A tryptophan on one of the target's strands lay in the middle of this binding site, offering a broad aromatic face and a ring NH able to donate a hydrogen bond. The target was a bacterial SAM-dependent MTase RsmB/NOP-type domain-containing protein, possibly just one domain of it, and the binder was a 115-residue nanobody.

Target: MDAVWLDAPCTGTGTMSRHPDARWRVSPRRLEVARRQQATLLDAVTAVVRAGGWLVYSTCSLEPEENEAQVEAFLSRHPALVRDRDDLTVWPPDTGSDGGFIAVLRMR

Starting nanobody: QVQLQESGGGLVQAGGSLRLSCAVSGIIFSELNMYWYRQAPGKQRELVAIINVLLTKLYADSAKGRFTISRDNTKNTVYLQMDNLKPEDTAVYYCNARRDDDSYWGQGTQVTVSS

Co-folded model of the target and the binder:
Amino acid sequence: MDAVWLDAPCTGTGTMSRHPDARWRVSPRRLEVARRQQATLLDAVTAVVRAGGWLVYSTCSLEPEENEAQVEAFLSRHPALVRDRDDLTVWPPDTGSDGGFIAVLRMR
Amino acid sequence: QVQLQESGGGLVQAGGSLRLSCAVSGIIFSELNMYWYRQAPGKQRELVAIINVLLTKLYADSAKGRFTISRDNTKNTVYLQMDNLKPEDTAVYYCNARRDDDSYWGQGTQVTVSS
């Protein structure tokens, strides 16, 4: 496949501006479940990315464990994949837009 | 019925520019990831650029820095702006739309770049 788009299940901490209770805490258990699901999905889709193709990983989370740390762990397991560009983190602004994360990876 | 119609191709001198358009009907355009491919005579069809529903843009190495993909969801149209064209860019250019497992192709538009 030329490109694989992985919009991963996440804790949704980038959407907390619209949910007051979620704004206060993300439980360690929810974070661990999301992290494991994300790692499993990333590993599973790697096989379908062709040489020179892209894997685009996105979340609606602000948690480092779901975002930059997840990508670093994934790249260490899959040395044929490299970053195509710097990761994009979108912080929730005062104007109410959701936060999120995008990593664009390329298969050698 | 889903239809993709490319336009904007033609003959242009090296160093020149063209803007390709692909108008999409019969499907909700904002749900589509849009792709541009090209095929030169005797060569395999190759990816040129991609724009997804979140406006993330991906470019093949041959296009990077010279071509710009964009979309206008109000006009159900994806564009490929091609600048600093080279004879090597001569090809039939195809748009491709994808949603889930479904894939739709246009009939292509010829781009010819003269020396």

All structures and binding effects here were computed rather than measured, and could be mistaken. Numbering is sequential along each chain, with no antibody scheme.

Initially, binder N33 and Y35 in CDR1 and I50, N52 and L58 in CDR2 surrounded that tryptophan, target W5. Binder L47, I50 and L58 met target W54, while binder Y37, K57 and D61 made polar contacts with target D2, R85 and R106, respectively. Each step changed the best binder so far, called the incumbent.

## Step 1

Against the incumbent, N33V/L58M was predicted to leave a far poorer binder. N33 had rested on target W5, and L58 on both W5 and W54. With a nonpolar valine and a more flexible methionine in their places, no reliable pose emerged. The starting design stayed.

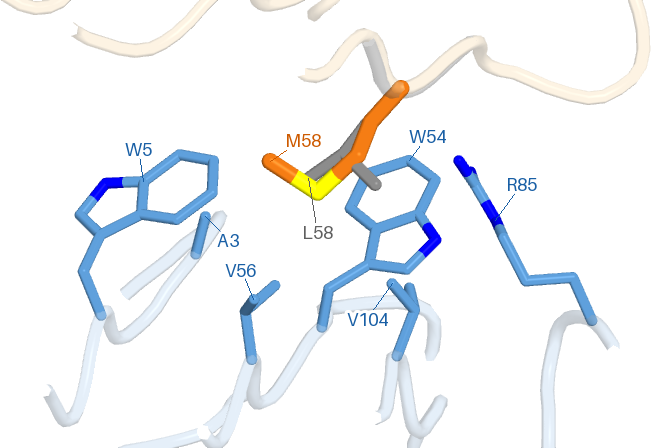
L58M overlaid on the incumbent's pose near target W5 and W54, with the old side chain gray, the new one orange and target residues blue. Each close-up shows one of several predicted models, with close polar atoms joined by dashes; some don't hold up in repeat predictions, and the text doesn't count them.

## Step 2

When I50K/R98V was modeled, the complex was greatly destabilized and could not be placed with confidence. I50 had lain against both target tryptophans, while R98 in CDR3 only brushed target D2. Putting a charged lysine into that hydrophobic contact may have been costly.

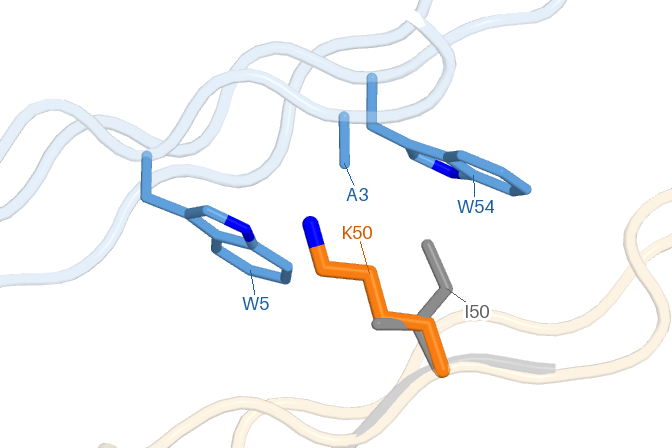
I50K overlaid on the incumbent's pose near target W5 and W54.

## Step 3

With N33D/T56V, predicted binding came out stronger than for the incumbent. In CDR2, T56 had only grazed target W5, R85, I102 and V104, whereas valine settled against W5 and I102. Replacing a hydroxyl with a methyl plausibly suited those nonpolar neighbors. D33 touched W5 less than asparagine had. Neither change was tested alone, and both were carried forward.

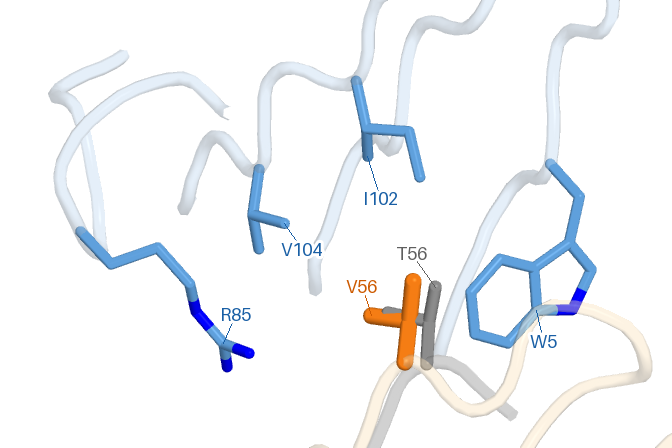
T56V beside target W5, R85, I102 and V104.

## Step 4

In the computational screen, L58W/R98V was predicted to weaken binding sharply, leaving the pose uncertain. R98 by now had no steady contact with the target. L58 still bridged target W5 and W54, where a bulky indole may not have fitted.

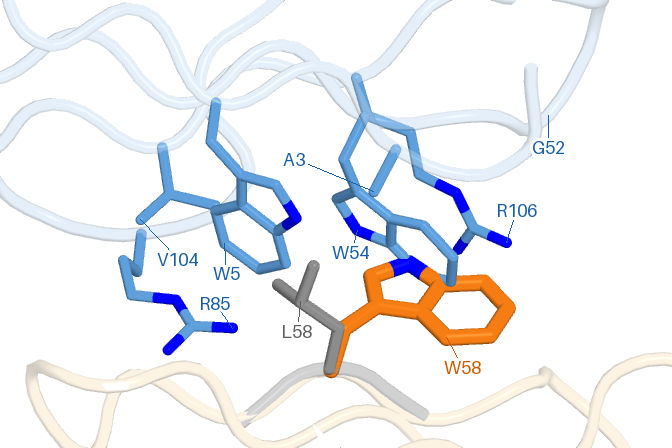
L58W overlaid on the incumbent's pose near target W5 and W54.

## Step 5

L58F/Y59L was a strongly affinity-reducing pair in the prediction, with no dependable pose. Y59 in CDR2 had only skimmed target W54 and R106. Phenylalanine kept position 58 hydrophobic, but its flat ring may have matched the two target tryptophans less well than leucine.

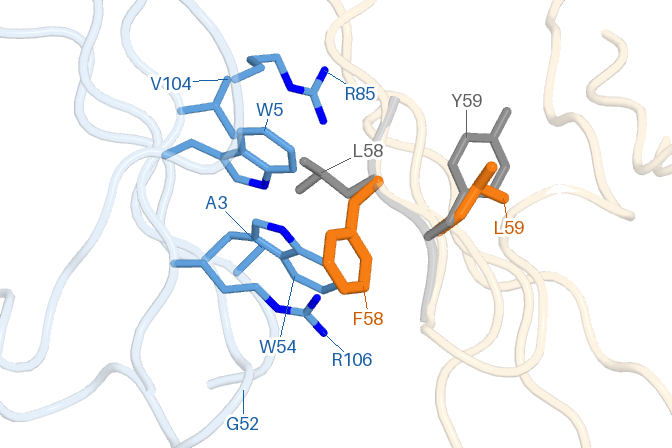
L58F/Y59L overlaid on the incumbent's pose near target W5, W54 and R106.

## Step 6

V56K/L58I was predicted to make a much poorer binder than the incumbent, and its placement was unresolved. Lysine brought charge where binder V56 had met target W5 and I102. Isoleucine kept leucine's size but moved the branch toward the backbone, so both contacts may have suffered.

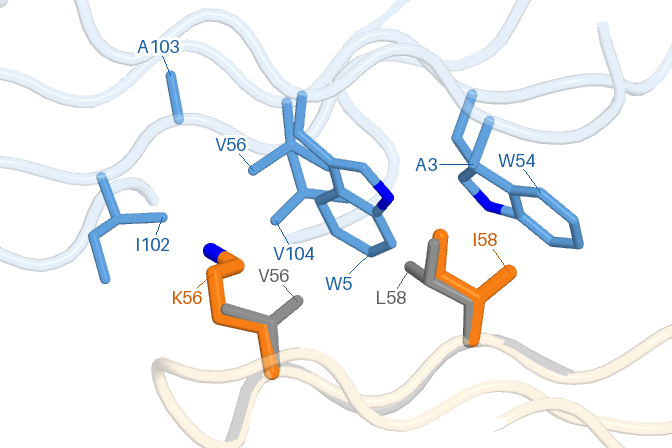
V56K/L58I overlaid on the incumbent's pose near target W5, W54 and I102.

## Step 7

Modeling K57Q/L58V gave a much less stable complex. In CDR2, Q57 kept the hydrogen bond that K57 had made to target R85, consistent with a bond made through the backbone. V58 still met target W54 but lost W5, suggesting that valine was too short to span them.

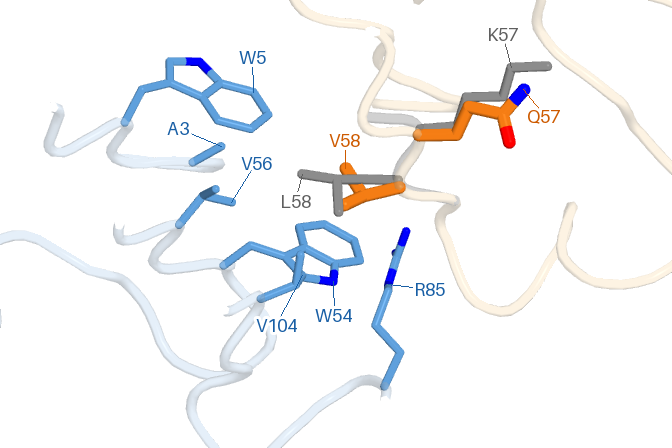
K57Q/L58V beside target W5, W54 and R85.

## Step 8

With Y35M/N52I, computed binding came out far weaker, and no convincing pose was found. Y35 had hydrogen-bonded to target W5, and N52 had rested against the same residue. Methionine lacked the tyrosine hydroxyl and isoleucine the asparagine amide, so the pair removed polar groups that may have positioned W5.

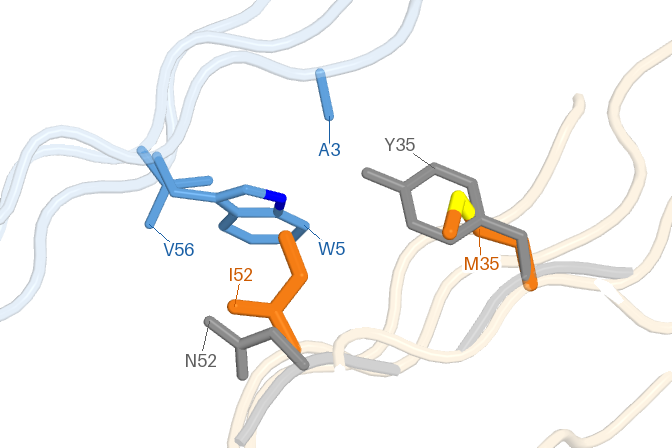
Y35M/N52I overlaid on the incumbent's pose near target A3 and W5.

## Step 9

N52M/L54N was predicted to weaken binding greatly, without a trustworthy pose. A longer side chain replaced N52 against target W5. A polar one replaced binder L54 in CDR2, which had lightly touched target S58 and I102. Either could have been responsible.

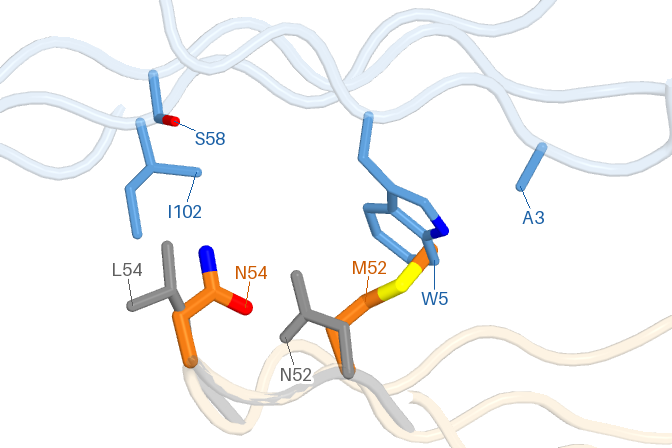
N52M/L54N overlaid on the incumbent's pose near target W5, S58 and I102.

## Step 10

D33V/L58W was predicted to reduce affinity severely, and the new contacts could not be established. D33 had barely reached target W5, whereas L58 had engaged both tryptophans. L58W had now fared badly with two different partners, which cast suspicion on its bulk.

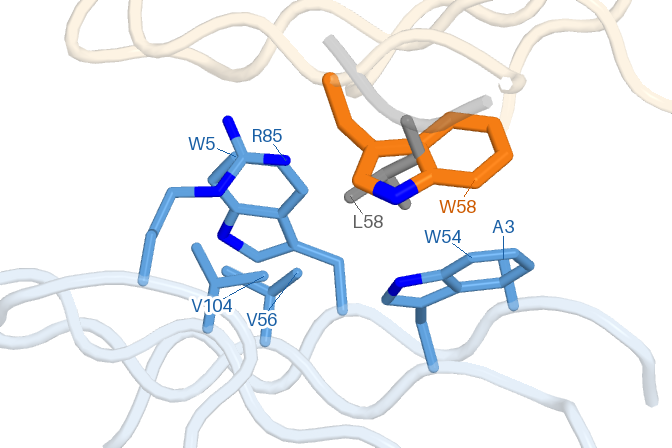
L58W beside target W5, W54 and V104.

## Step 11

Against the incumbent, N52I/L58M was expected to bind far more poorly, and its pose remained doubtful. Both original residues had lain on target W5, with L58 also reaching W54. The replacements were both hydrophobic, suggesting that nonpolar character alone did not satisfy this surface.

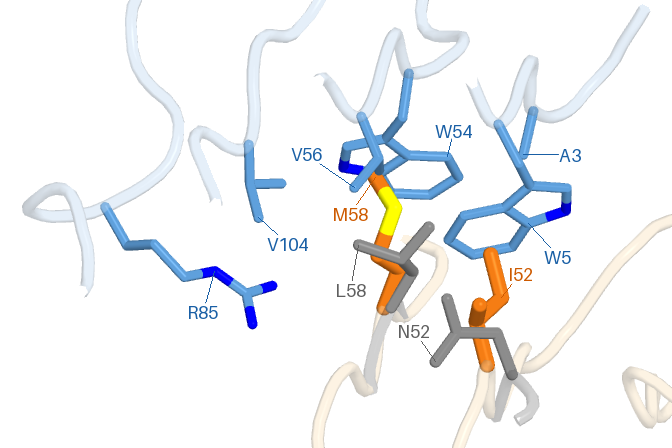
N52I/L58M overlaid on the incumbent's pose near target W5 and W54.

## Step 12

When N52F/L58F was modeled, the complex was heavily destabilized, with no settled arrangement. Aromatic rings can stack on tryptophan, but two of them may have crowded the space that asparagine and leucine had filled around target W5.

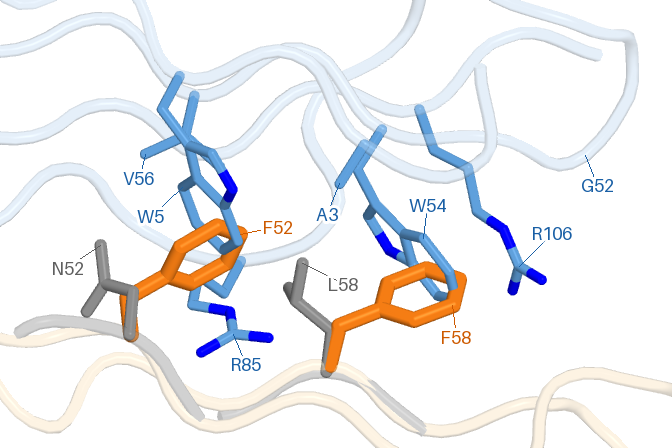
N52F/L58F overlaid on the incumbent's pose near target W5 and W54.

## Step 13

With N52H/L58I, predicted binding was much weaker than the incumbent's. Yet H52 still lay against target W5, and I58 against W5 and W54, as their predecessors had. The contacts did not explain the loss.

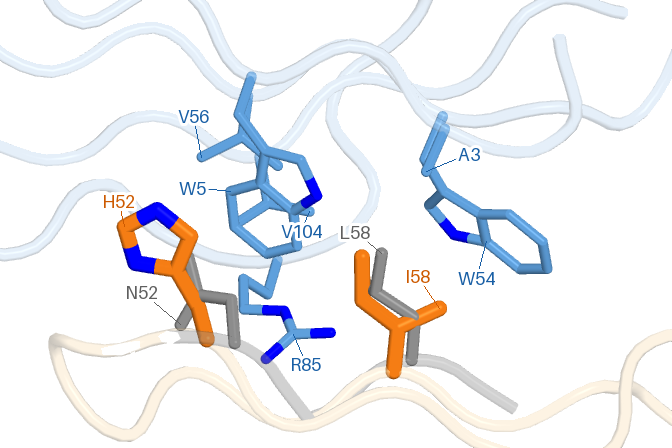
N52H/L58I beside target W5 and W54.

## Step 14

The screen predicted that Y35I/I50Y would weaken binding drastically, and gave no credible pose. Isoleucine could not reproduce the hydrogen bond from Y35 to target W5. Tyrosine at 50 added bulk where I50 had fitted against W5, so exchanging the two residue types apparently did not preserve their roles.

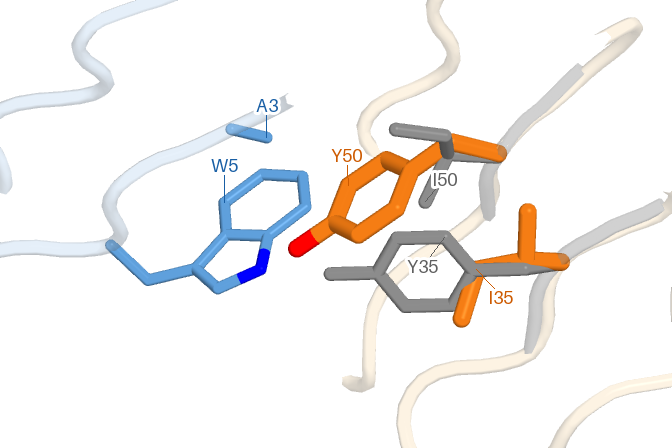
Y35I/I50Y overlaid on the incumbent's pose near target A3 and W5.

## Step 15

N52F/R98K was computed to be strongly affinity-reducing, with the binder's position unclear. Lysine preserved the charge of R98, which had no lasting target contact. That made the ring replacing N52 against target W5 the likelier cause.

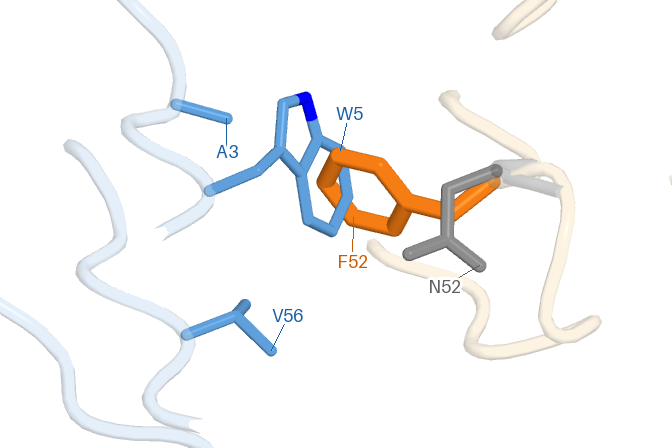
N52F overlaid on the incumbent's pose near target A3 and W5.

## Step 16

D33S/R98Q was predicted to yield a better binder than the incumbent. S33 only grazed target W5, like the aspartate before it, and Q98 made no steady contact, like the arginine. Elsewhere, binder V56 lost its packing against W5 but kept I102. Two charges had become neutral polar groups, though these contacts offered no clear reason for the gain. Both changes were carried forward.

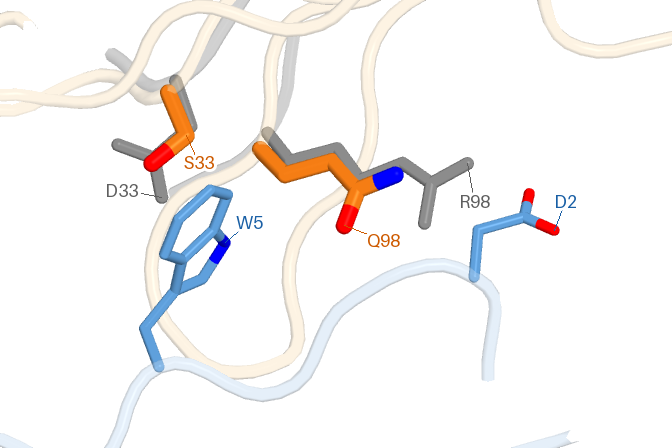
D33S/R98Q with target D2 and W5.

## Step 17

In the model, I50F/L58T greatly destabilized the complex and left no reliable pose. Phenylalanine enlarged the side chain at 50, which had rested on target W5. Threonine was shorter and more polar than L58, and probably less able to cover both tryptophans.

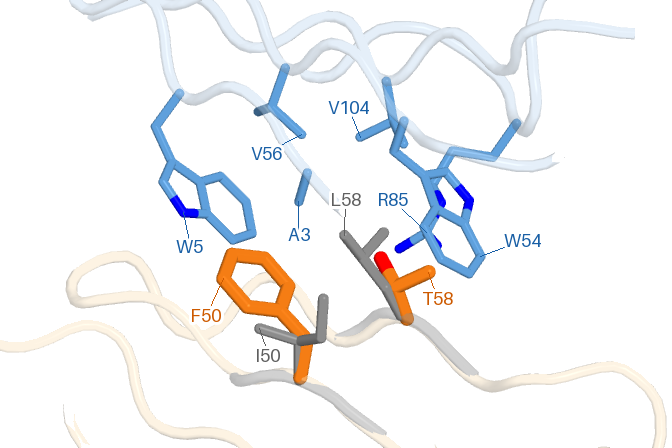
I50F/L58T overlaid on the incumbent's pose near target W5 and W54.

## Step 18

With L54Y/V56F, computed binding came out far weaker, and the pose was undetermined. In the incumbent, binder L54 and V56 both nestled against target I102. Two aromatic rings may have been too large to share that contact.

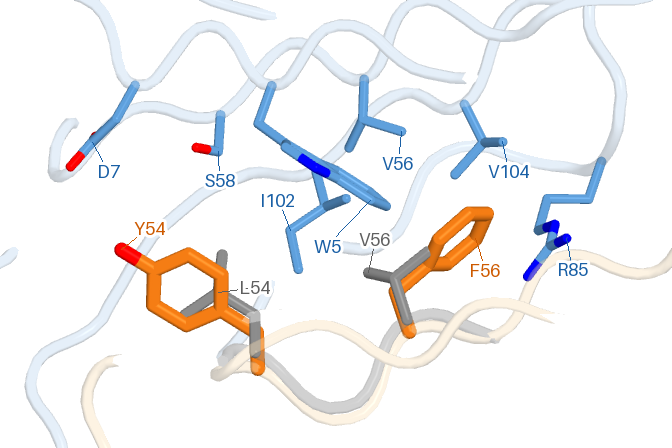
L54Y/V56F overlaid on the incumbent's pose near target W5, I102 and V104.

## Step 19

S33F/V56Y was predicted to weaken binding markedly, again without a dependable pose. Large rings replaced the serine at the edge of target W5 and the valine against target I102. Crowding at either spot was plausible, and the incumbent stayed.

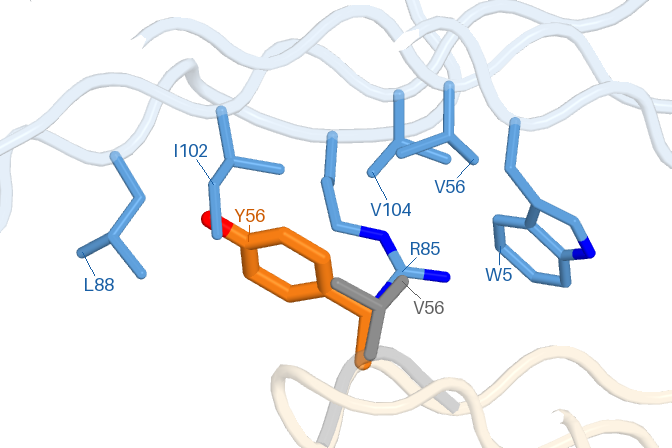
V56Y overlaid on the incumbent's pose near target W5, I102 and V104.

## The final design and the target's preferences

The best design came from step 16 and differed from the start by N33S/T56V/R98Q. It was predicted to bind far better than the starting nanobody, with moderate confidence in the modeled interface.

Final nanobody: QVQLQESGGGLVQAGGSLRLSCAVSGIIFSELSMYWYRQAPGKQRELVAIINVLLVKLYADSAKGRFTISRDNTKNTVYLQMDNLKPEDTAVYYCNAQRDDDSYWGQGTQVTVSS

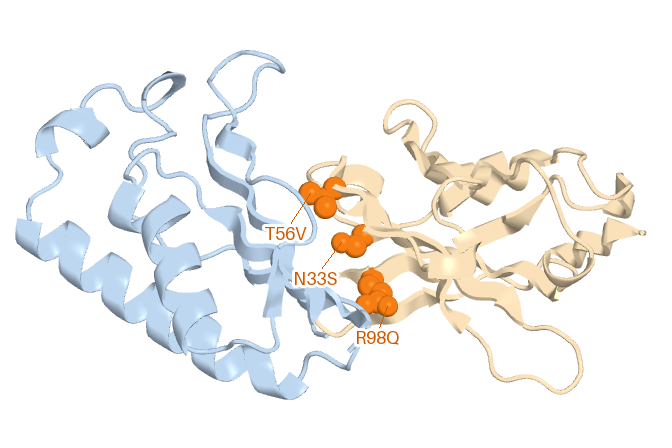
The final complex, with the target pale blue, the binder pale orange and side chains that differ from the start as orange spheres.

Because changes came in pairs, preferences at single positions remained inferences. The predictions favored a closely fitted set of binder residues around target W5: Y35 for its hydrogen bond, a compact N52, an aliphatic I50, and L58 reaching across to target W54. Every variant that replaced one of these fared far worse, even with a change as mild as L58I.

Against target I102, the predictions favored aliphatic side chains, binder L54 and V56. Position 33 did best as a small polar residue, and 98, away from steady contact, as glutamine. Around this core, binder Y37 hydrogen-bonded to target D2, L47 lay against D2 and W54, the K57 backbone bonded to R85, and D61 formed a salt bridge with R106. Binder K64 sat near target R106, a possible repulsion that went untested.

Overall, the predictions favored keeping L58 and its neighbors intact, and avoiding lysine at 50 or 56 and new aromatic rings against target W5, W54 and I102.